Shaping a minibinder for an archaeal plasmid stabilization protein

How can a binder cover nonpolar side chains and pair with an exposed strand edge while accommodating the charges around them? This site on an archaeal plasmid stabilization system protein poses that problem to a 65-residue minibinder. All structures and binding outcomes here are computed predictions, not measurements.

Target: MFSVLIHPDVAKFLDKLSEEDRRRCVEALRRLKEDPFTPHPGADIKKLKGRDKTMYRLRVGDFRFEYFVEGNTVYVVEAFRRGRGYR

Starting binder: MSEVERANAEVEEIARRYEGAEFTRAVKERFGDRVRITPDGRVVFKYELDGDLELEVWLPLPERQ

A model of the two together, with the target as the first chain:
């Protein structure tokens, strides 16, 4: 079982969400404790390419969380919403 | 100011005054079980949602020289 730590910037992102969206995102982030490498129903995981450190992206509805794993700890370092397109 | 922002500011203030075991003691005295210090020295704060879900937030601190 893994520990999941989020950066304060990610916590701030979660604080700005509606209660429903925040709860859904927090539940998905907590599932990373069980398996941070394999997608779960309703929560897709993608391995990111082109990085010196292996990174992953968790997708929860309109929201994305990027993280890396060191030892038994998942470090969630960035959060953002899916936009309409590129800006 | 959010709970995480307040906790981070307080831990930073403690870090300016104390180091080593004194830092650990001061943080635990202030926050009790809301905070833990990992073996590698990170300060971790409990982030609670609606009283029944929680995540942990690591509080970034300047590296000591």
């Amino acid at each position: 079982m893994f520990s999941v730590l989020i950066h304060p910037d990610v916590a701030k992102f979660l604080d700005k969400l509606s209660e429903e969206d925040r709860r859904r995102c927090v539940e998905a982030l907590r599932r990373l404790k069980e398996d941070p490498f394999t997608p779960h129903p309703g929560a897709d995981i993608k391995k990111l390419k082109g990085r010196d450190k292996t990174m992953y992206r968790l997708r929860v509805g309109d929201f994305r969380f990027e993280y890396f794993v060191e030892g038994n700890t998942v470090y969630v370092v960035e959060a953002f919403r899916r936009g309409r397109g590129y800006r | 100011m959010s709970e995480v922002e307040r906790a981070n500011a307080e831990v930073e203030e403690i870090a300016r005054r104390y180091e080593g075991a004194e830092f650990t003691r001061a943080v635990k005295e202030r926050f009790g079980d809301r905070v833990r210090i990992t073996p590698d020295g990170r300060v971790v704060f409990k982030y609670e949602l609606d009283g029944d879900l929680e995540l942990e937030v690591w509080l970034p601190l300047p590296e000591r020289q």

Binder strand 3 pairs with the backbone of target I6, while side chains from strands 2 and 3 reach the target's helices. Each design modifies the current lead, initially the starting binder, and only improvements carry forward.

1. Problem: Does I37->L with Y47->V bind more tightly or more loosely than the current lead? Solution: More loosely, by prediction. In strand 2, Y47 rests against target L14 and hydrogen-bonds to target D15, a bond valine's side chain cannot make. I37, in strand 1, has no steady contact. The variant cannot be placed reliably, so the cause is uncertain.

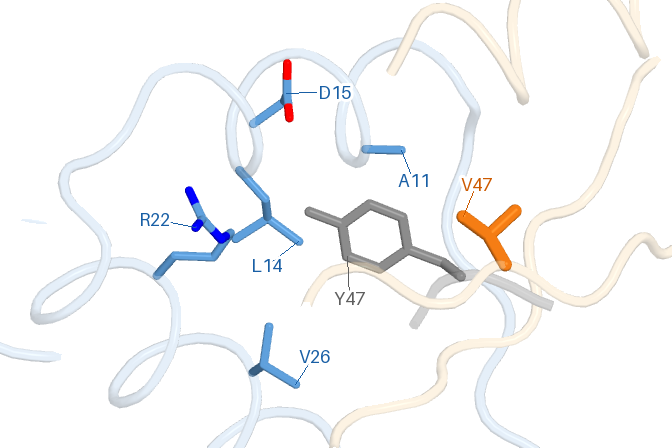
Y47->V near target L14 and D15, with the old side chain gray, the new one orange and target residues blue. The close-ups each come from a single predicted structure, whose polar contacts are dashed; the text follows the consensus of the predictions, so the two can differ.

2. Problem: Are Y47->P, L53->N and V57->I bad news for binding? Solution: Yes, predicted binding weakens, and no clear binding mode emerges. Proline may distort strand 2. In strand 3, polar asparagine replaces a leucine lying against target R23, V26 and E27, while isoleucine adds bulk where valine meets target I6 and P8.

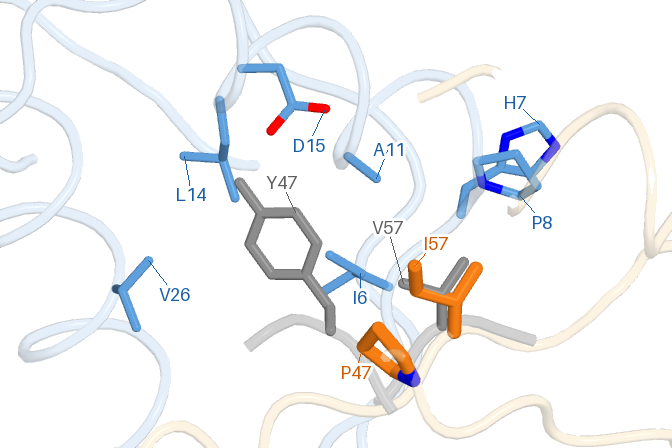
V57->I and Y47->P near target I6, P8, L14 and D15.

3. Problem: Would D52->E, L53->M and L55->I hurt the binder's grip? Solution: Yes, the modelled grip weakens. Along strand 3, position 52 loses its salt bridge to target R23, position 53 loses target E27, and position 55 keeps target I6 and V26 but loses L29 and R30. Thinner coverage of that helix may be responsible.

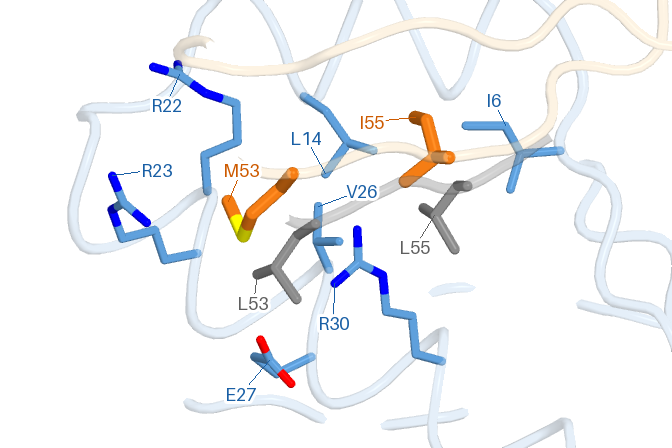
L55->I and L53->M near target I6, R23, V26 and R30.

4. Problem: Which way do L49->V and W58->V shift affinity? Solution: Neither way; predicted affinity is about unchanged. V49, in strand 2, still meets target R22 and V26. V58, in strand 3, gives up tryptophan's reach to target H7, Y75, V76 and V77 but keeps target L5 and the backbone bond to I6, suggesting the large ring is dispensable.

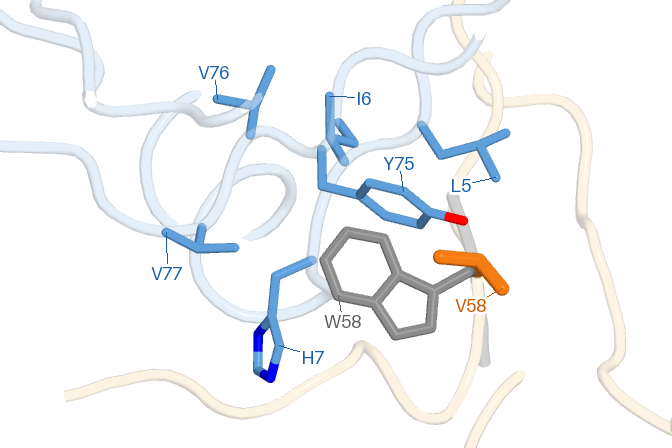
W58->V near target L5, I6, H7 and Y75.

5. Problem: With V4->I and L55->R, does the binder hold on differently? Solution: Yes, its predicted hold is far weaker, with no dependable placement. Binder V4, in helix 1, touches target P8, and L55 nestles among target I6, V26, L29 and R30. Arginine there would probably bury a charge beside another positive residue.

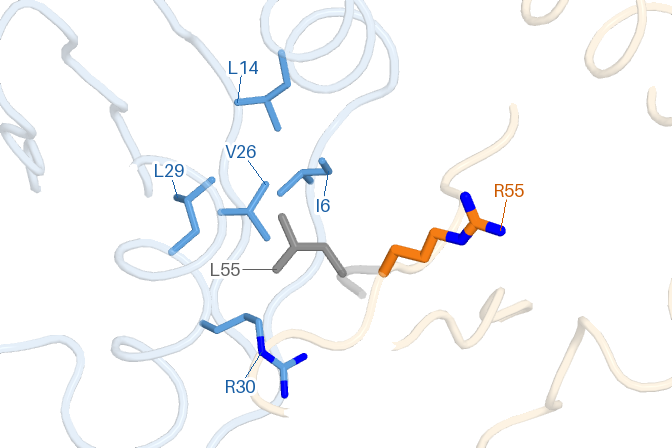
L55->R, laid onto the earlier design's pose, near target I6, V26, L29 and R30.

6. Problem: How does affinity compare after Y47->H and L49->F? Solution: Predicted affinity is higher, and this becomes the current lead. Histidine keeps the hydrogen bond to target D15 but leaves target L14, which phenylalanine now covers along with R22 and V26. These strand 2 neighbours seem to divide the polar and nonpolar work.

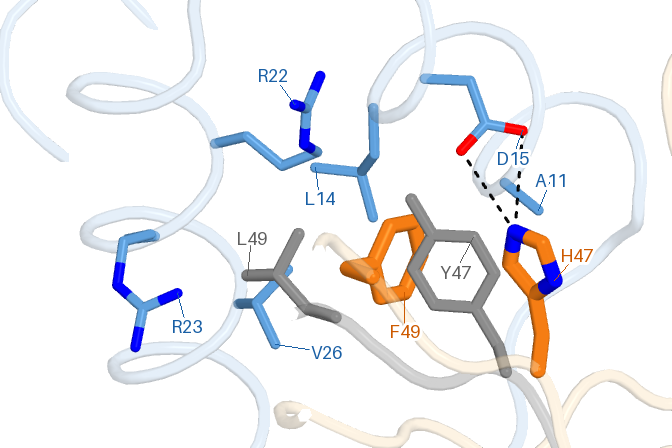
L49->F and Y47->H near target L14, D15, R22 and V26.

7. Problem: Do D50->Q, L53->D and V57->M tighten or loosen binding? Solution: They loosen it in the model. Loop position 50 escapes the like charge of target E19 but trades its salt bridge with target R22 for a backbone hydrogen bond. The short, charged D53 touches only target V26, losing R23 and E27, while M57 retains target I6 and P8.

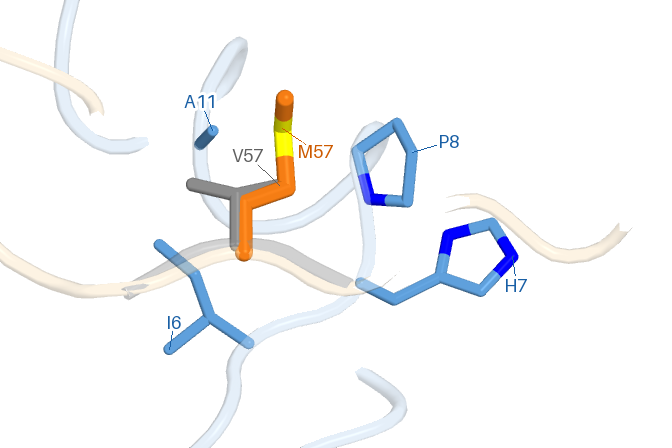
V57->M near target I6 and P8.

8. Problem: Are N8->H, R42->Q and W58->V bad news for binding? Solution: No, the prediction is good news, and all three join the current lead. H8, in helix 1, grazes target P8. Q42, in strand 2, stops packing against target Y75 but preserves the hydrogen bond. V58 retains only its backbone bond to target I6, and binder V57 gains target A11. No single mutation can take the credit.

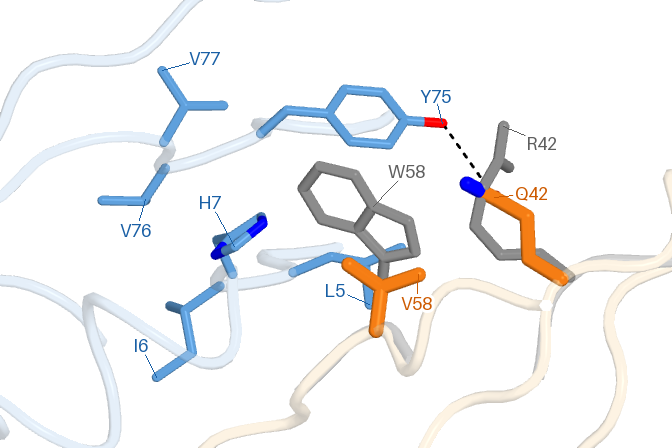
W58->V and R42->Q near target L5, I6 and Y75.

9. Problem: Would Q42->Y, H47->T and L53->I hurt the grip? Solution: Yes, predicted binding weakens greatly. The hydrogen bonds to target Y75 and D15 vanish, perhaps because tyrosine is too bulky and threonine too short. I53 reaches only target V26, and binder E54 loses its backbone bond to target R30.

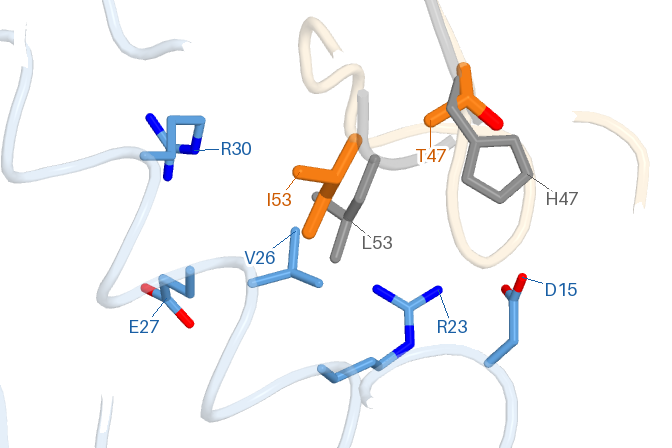
L53->I and H47->T near target D15, R23, V26 and E27.

10. Problem: In which direction do E5->R, Q42->M and L55->I move affinity? Solution: Neither; computed affinity stays about level. In helix 1, R5 replaces a salt bridge to target K12 with a like-charge pairing. M42 swaps hydrogen bonding for packing at target Y75, and I55 keeps target I6 and L29 but loses V26 and R30. Binder F49 gains target A11, which may partly compensate.

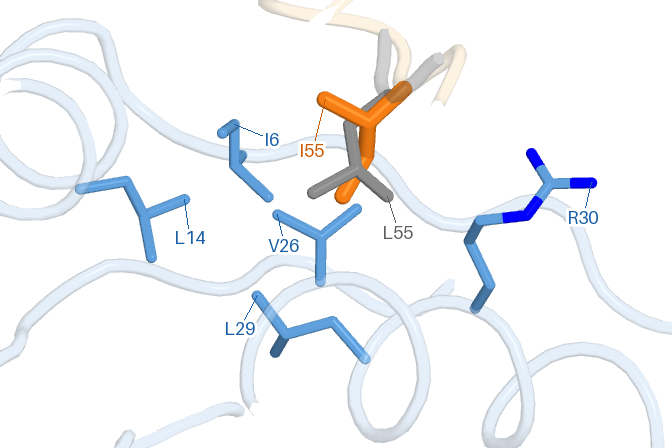
L55->I near target I6, V26, L29 and R30.

11. Problem: Do L55->E and L59->F change the binder's hold? Solution: Yes, the predicted hold falls sharply, and the complex is poorly defined. Loop residue L59 only brushes target P8, so the likelier cause is glutamate's charge in the greasy patch formed by target I6, V26 and L29.

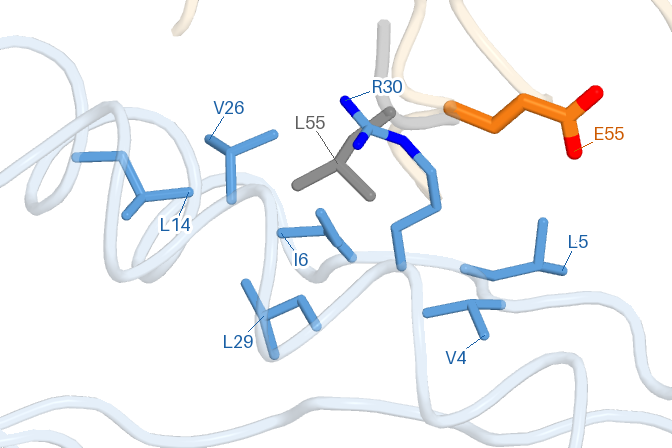
L55->E near target I6, V26, L29 and R30.

12. Problem: How would a version with S2->R and P60->W compare? Solution: Its predicted affinity is lower. Both loop positions disengage: S2's faint touch on target D15 goes, as does P60's packing against target P8. Compact, rigid proline may suit that spot better than tryptophan.

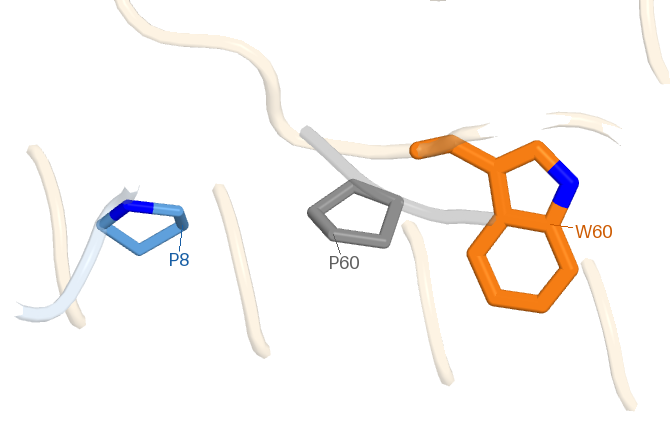
P60->W near target P8.

13. Problem: Is binding tighter or looser with Q42->D, F49->I and L55->H? Solution: Much looser, by prediction. D42 still hydrogen-bonds to target Y75, but I49 retains only target R22, and H55 only target I6. A smaller side chain at 49 and a more polar one at 55 probably leave the nonpolar patch poorly covered.

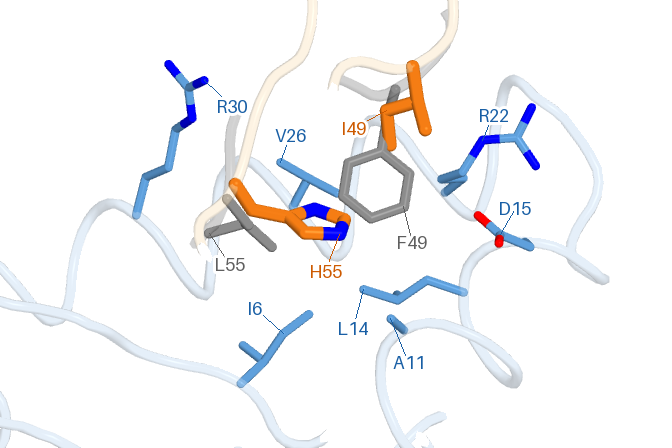
L55->H and F49->I near target I6, L14, R22 and V26.

14. Problem: Are H8->L, F49->Q and E56->F bad news? Solution: Yes, expected binding is far weaker, with no trustworthy arrangement to inspect. Glutamine removes the ring covering target L14 and V26, a plausible cost. E56, in strand 3, normally lies against target L5 and pairs with the target I6 backbone, whereas binder H8 is peripheral.

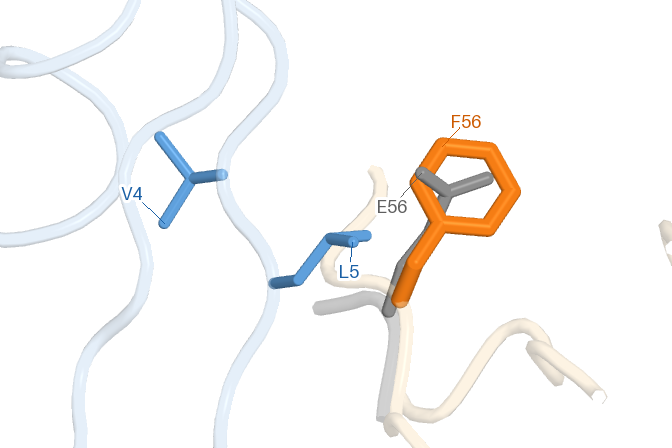
E56->F near target V4 and L5.

15. Problem: Would E12->L, E29->R and F45->Y hurt the grip? Solution: No, the predicted grip improves, making this the current lead. The positions lie in helix 1, helix 2 and strand 2, respectively, and none steadily touches the target before or after. The contacts do not explain the gain.

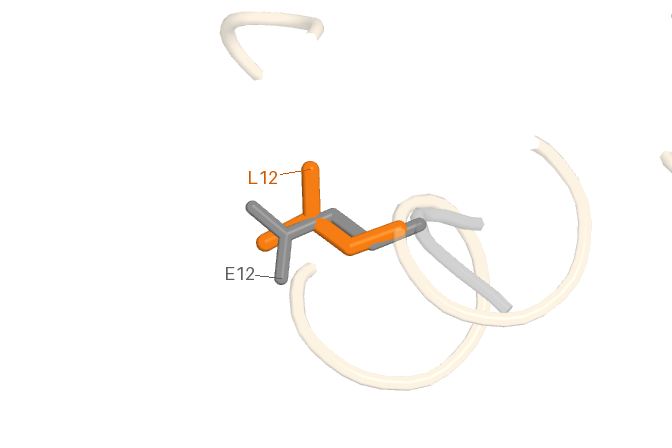
E12->L, with no target residue close enough to draw.

16. Problem: Which way do T24->A, K28->R and R36->Y push affinity? Solution: Neither way appreciably, in the model. Positions 24 and 28, in helix 2, stay off the interface, and position 36, in strand 1, merely skims target L5 with either side chain.

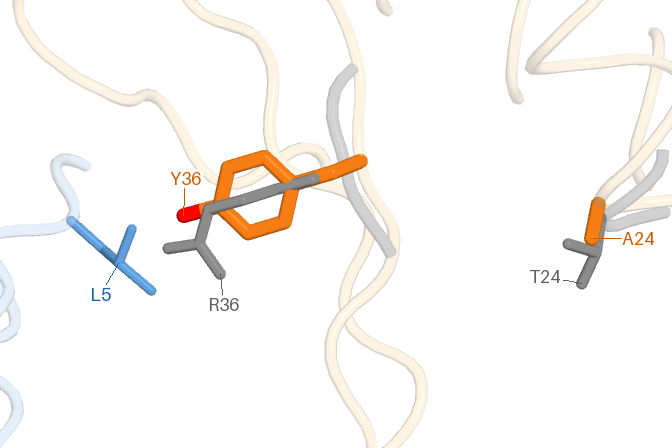
R36->Y and T24->A, with target L5.

17. Problem: With T24->A and E63->P, does the binder hold on differently? Solution: Not really; the predicted hold is similar. Neither removing a hydroxyl from helix 2 nor removing a charge from the terminal loop alters a steady target contact.

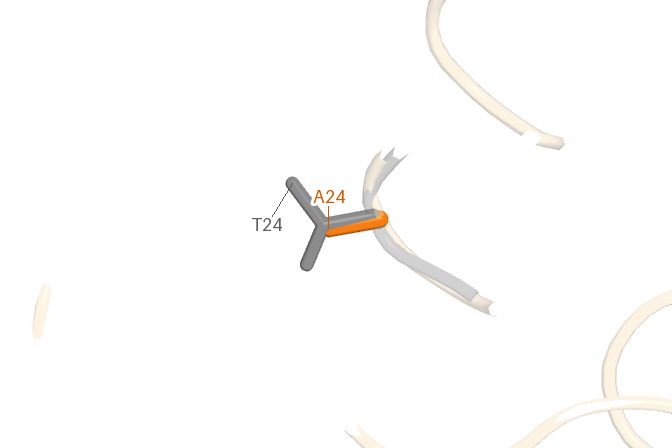
T24->A, with no target residue in drawing range.

18. Problem: How does affinity compare with only K28->R and E63->P? Solution: Computed affinity is comparable. The helix 2 swap preserves positive charge, the loop proline restricts the backbone, and neither position engages the target before or after.

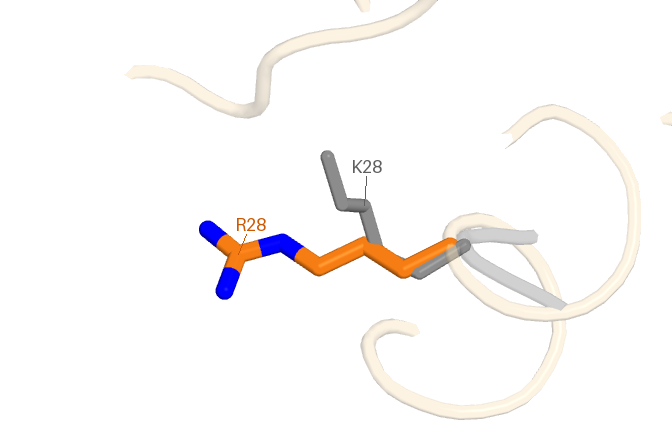
K28->R, with no target residue near enough to show.

Design 15 is the best overall, with a confidently modelled interface and far better predicted binding than the start. It carries N8->H, E12->L, E29->R, R42->Q, F45->Y, Y47->H, L49->F and W58->V.

Final binder: MSEVERAHAEVLEIARRYEGAEFTRAVKRRFGDRVRITPDGQVVYKHEFDGDLELEVVLPLPERQ

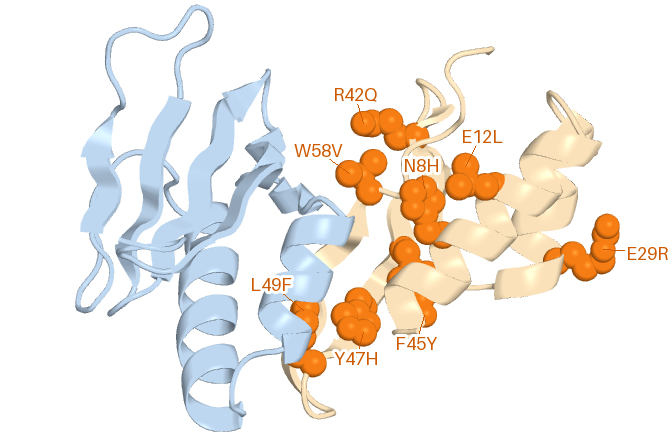
The final complex, with the target pale blue, the binder pale orange and side chains that differ from the start as orange spheres.

What does this target want? Mutations always come in groups here, so each preference is an inference. The predictions favor nonpolar binder residues F49, L53 and L55 around target V26, and a strand whose backbone at positions 56 and 58 pairs with target I6. Valine suffices at 58, while binder V57 and P60 cover target P8. At the rim, they favor a hydrogen bond from position 47 to target D15, contact between position 42 and target Y75, and binder aspartates 50 and 52 facing target R22 and R23. They disfavor charged or polar side chains at 55, replacing leucine at 53, trading F49 for isoleucine or glutamine, and short side chains at 47.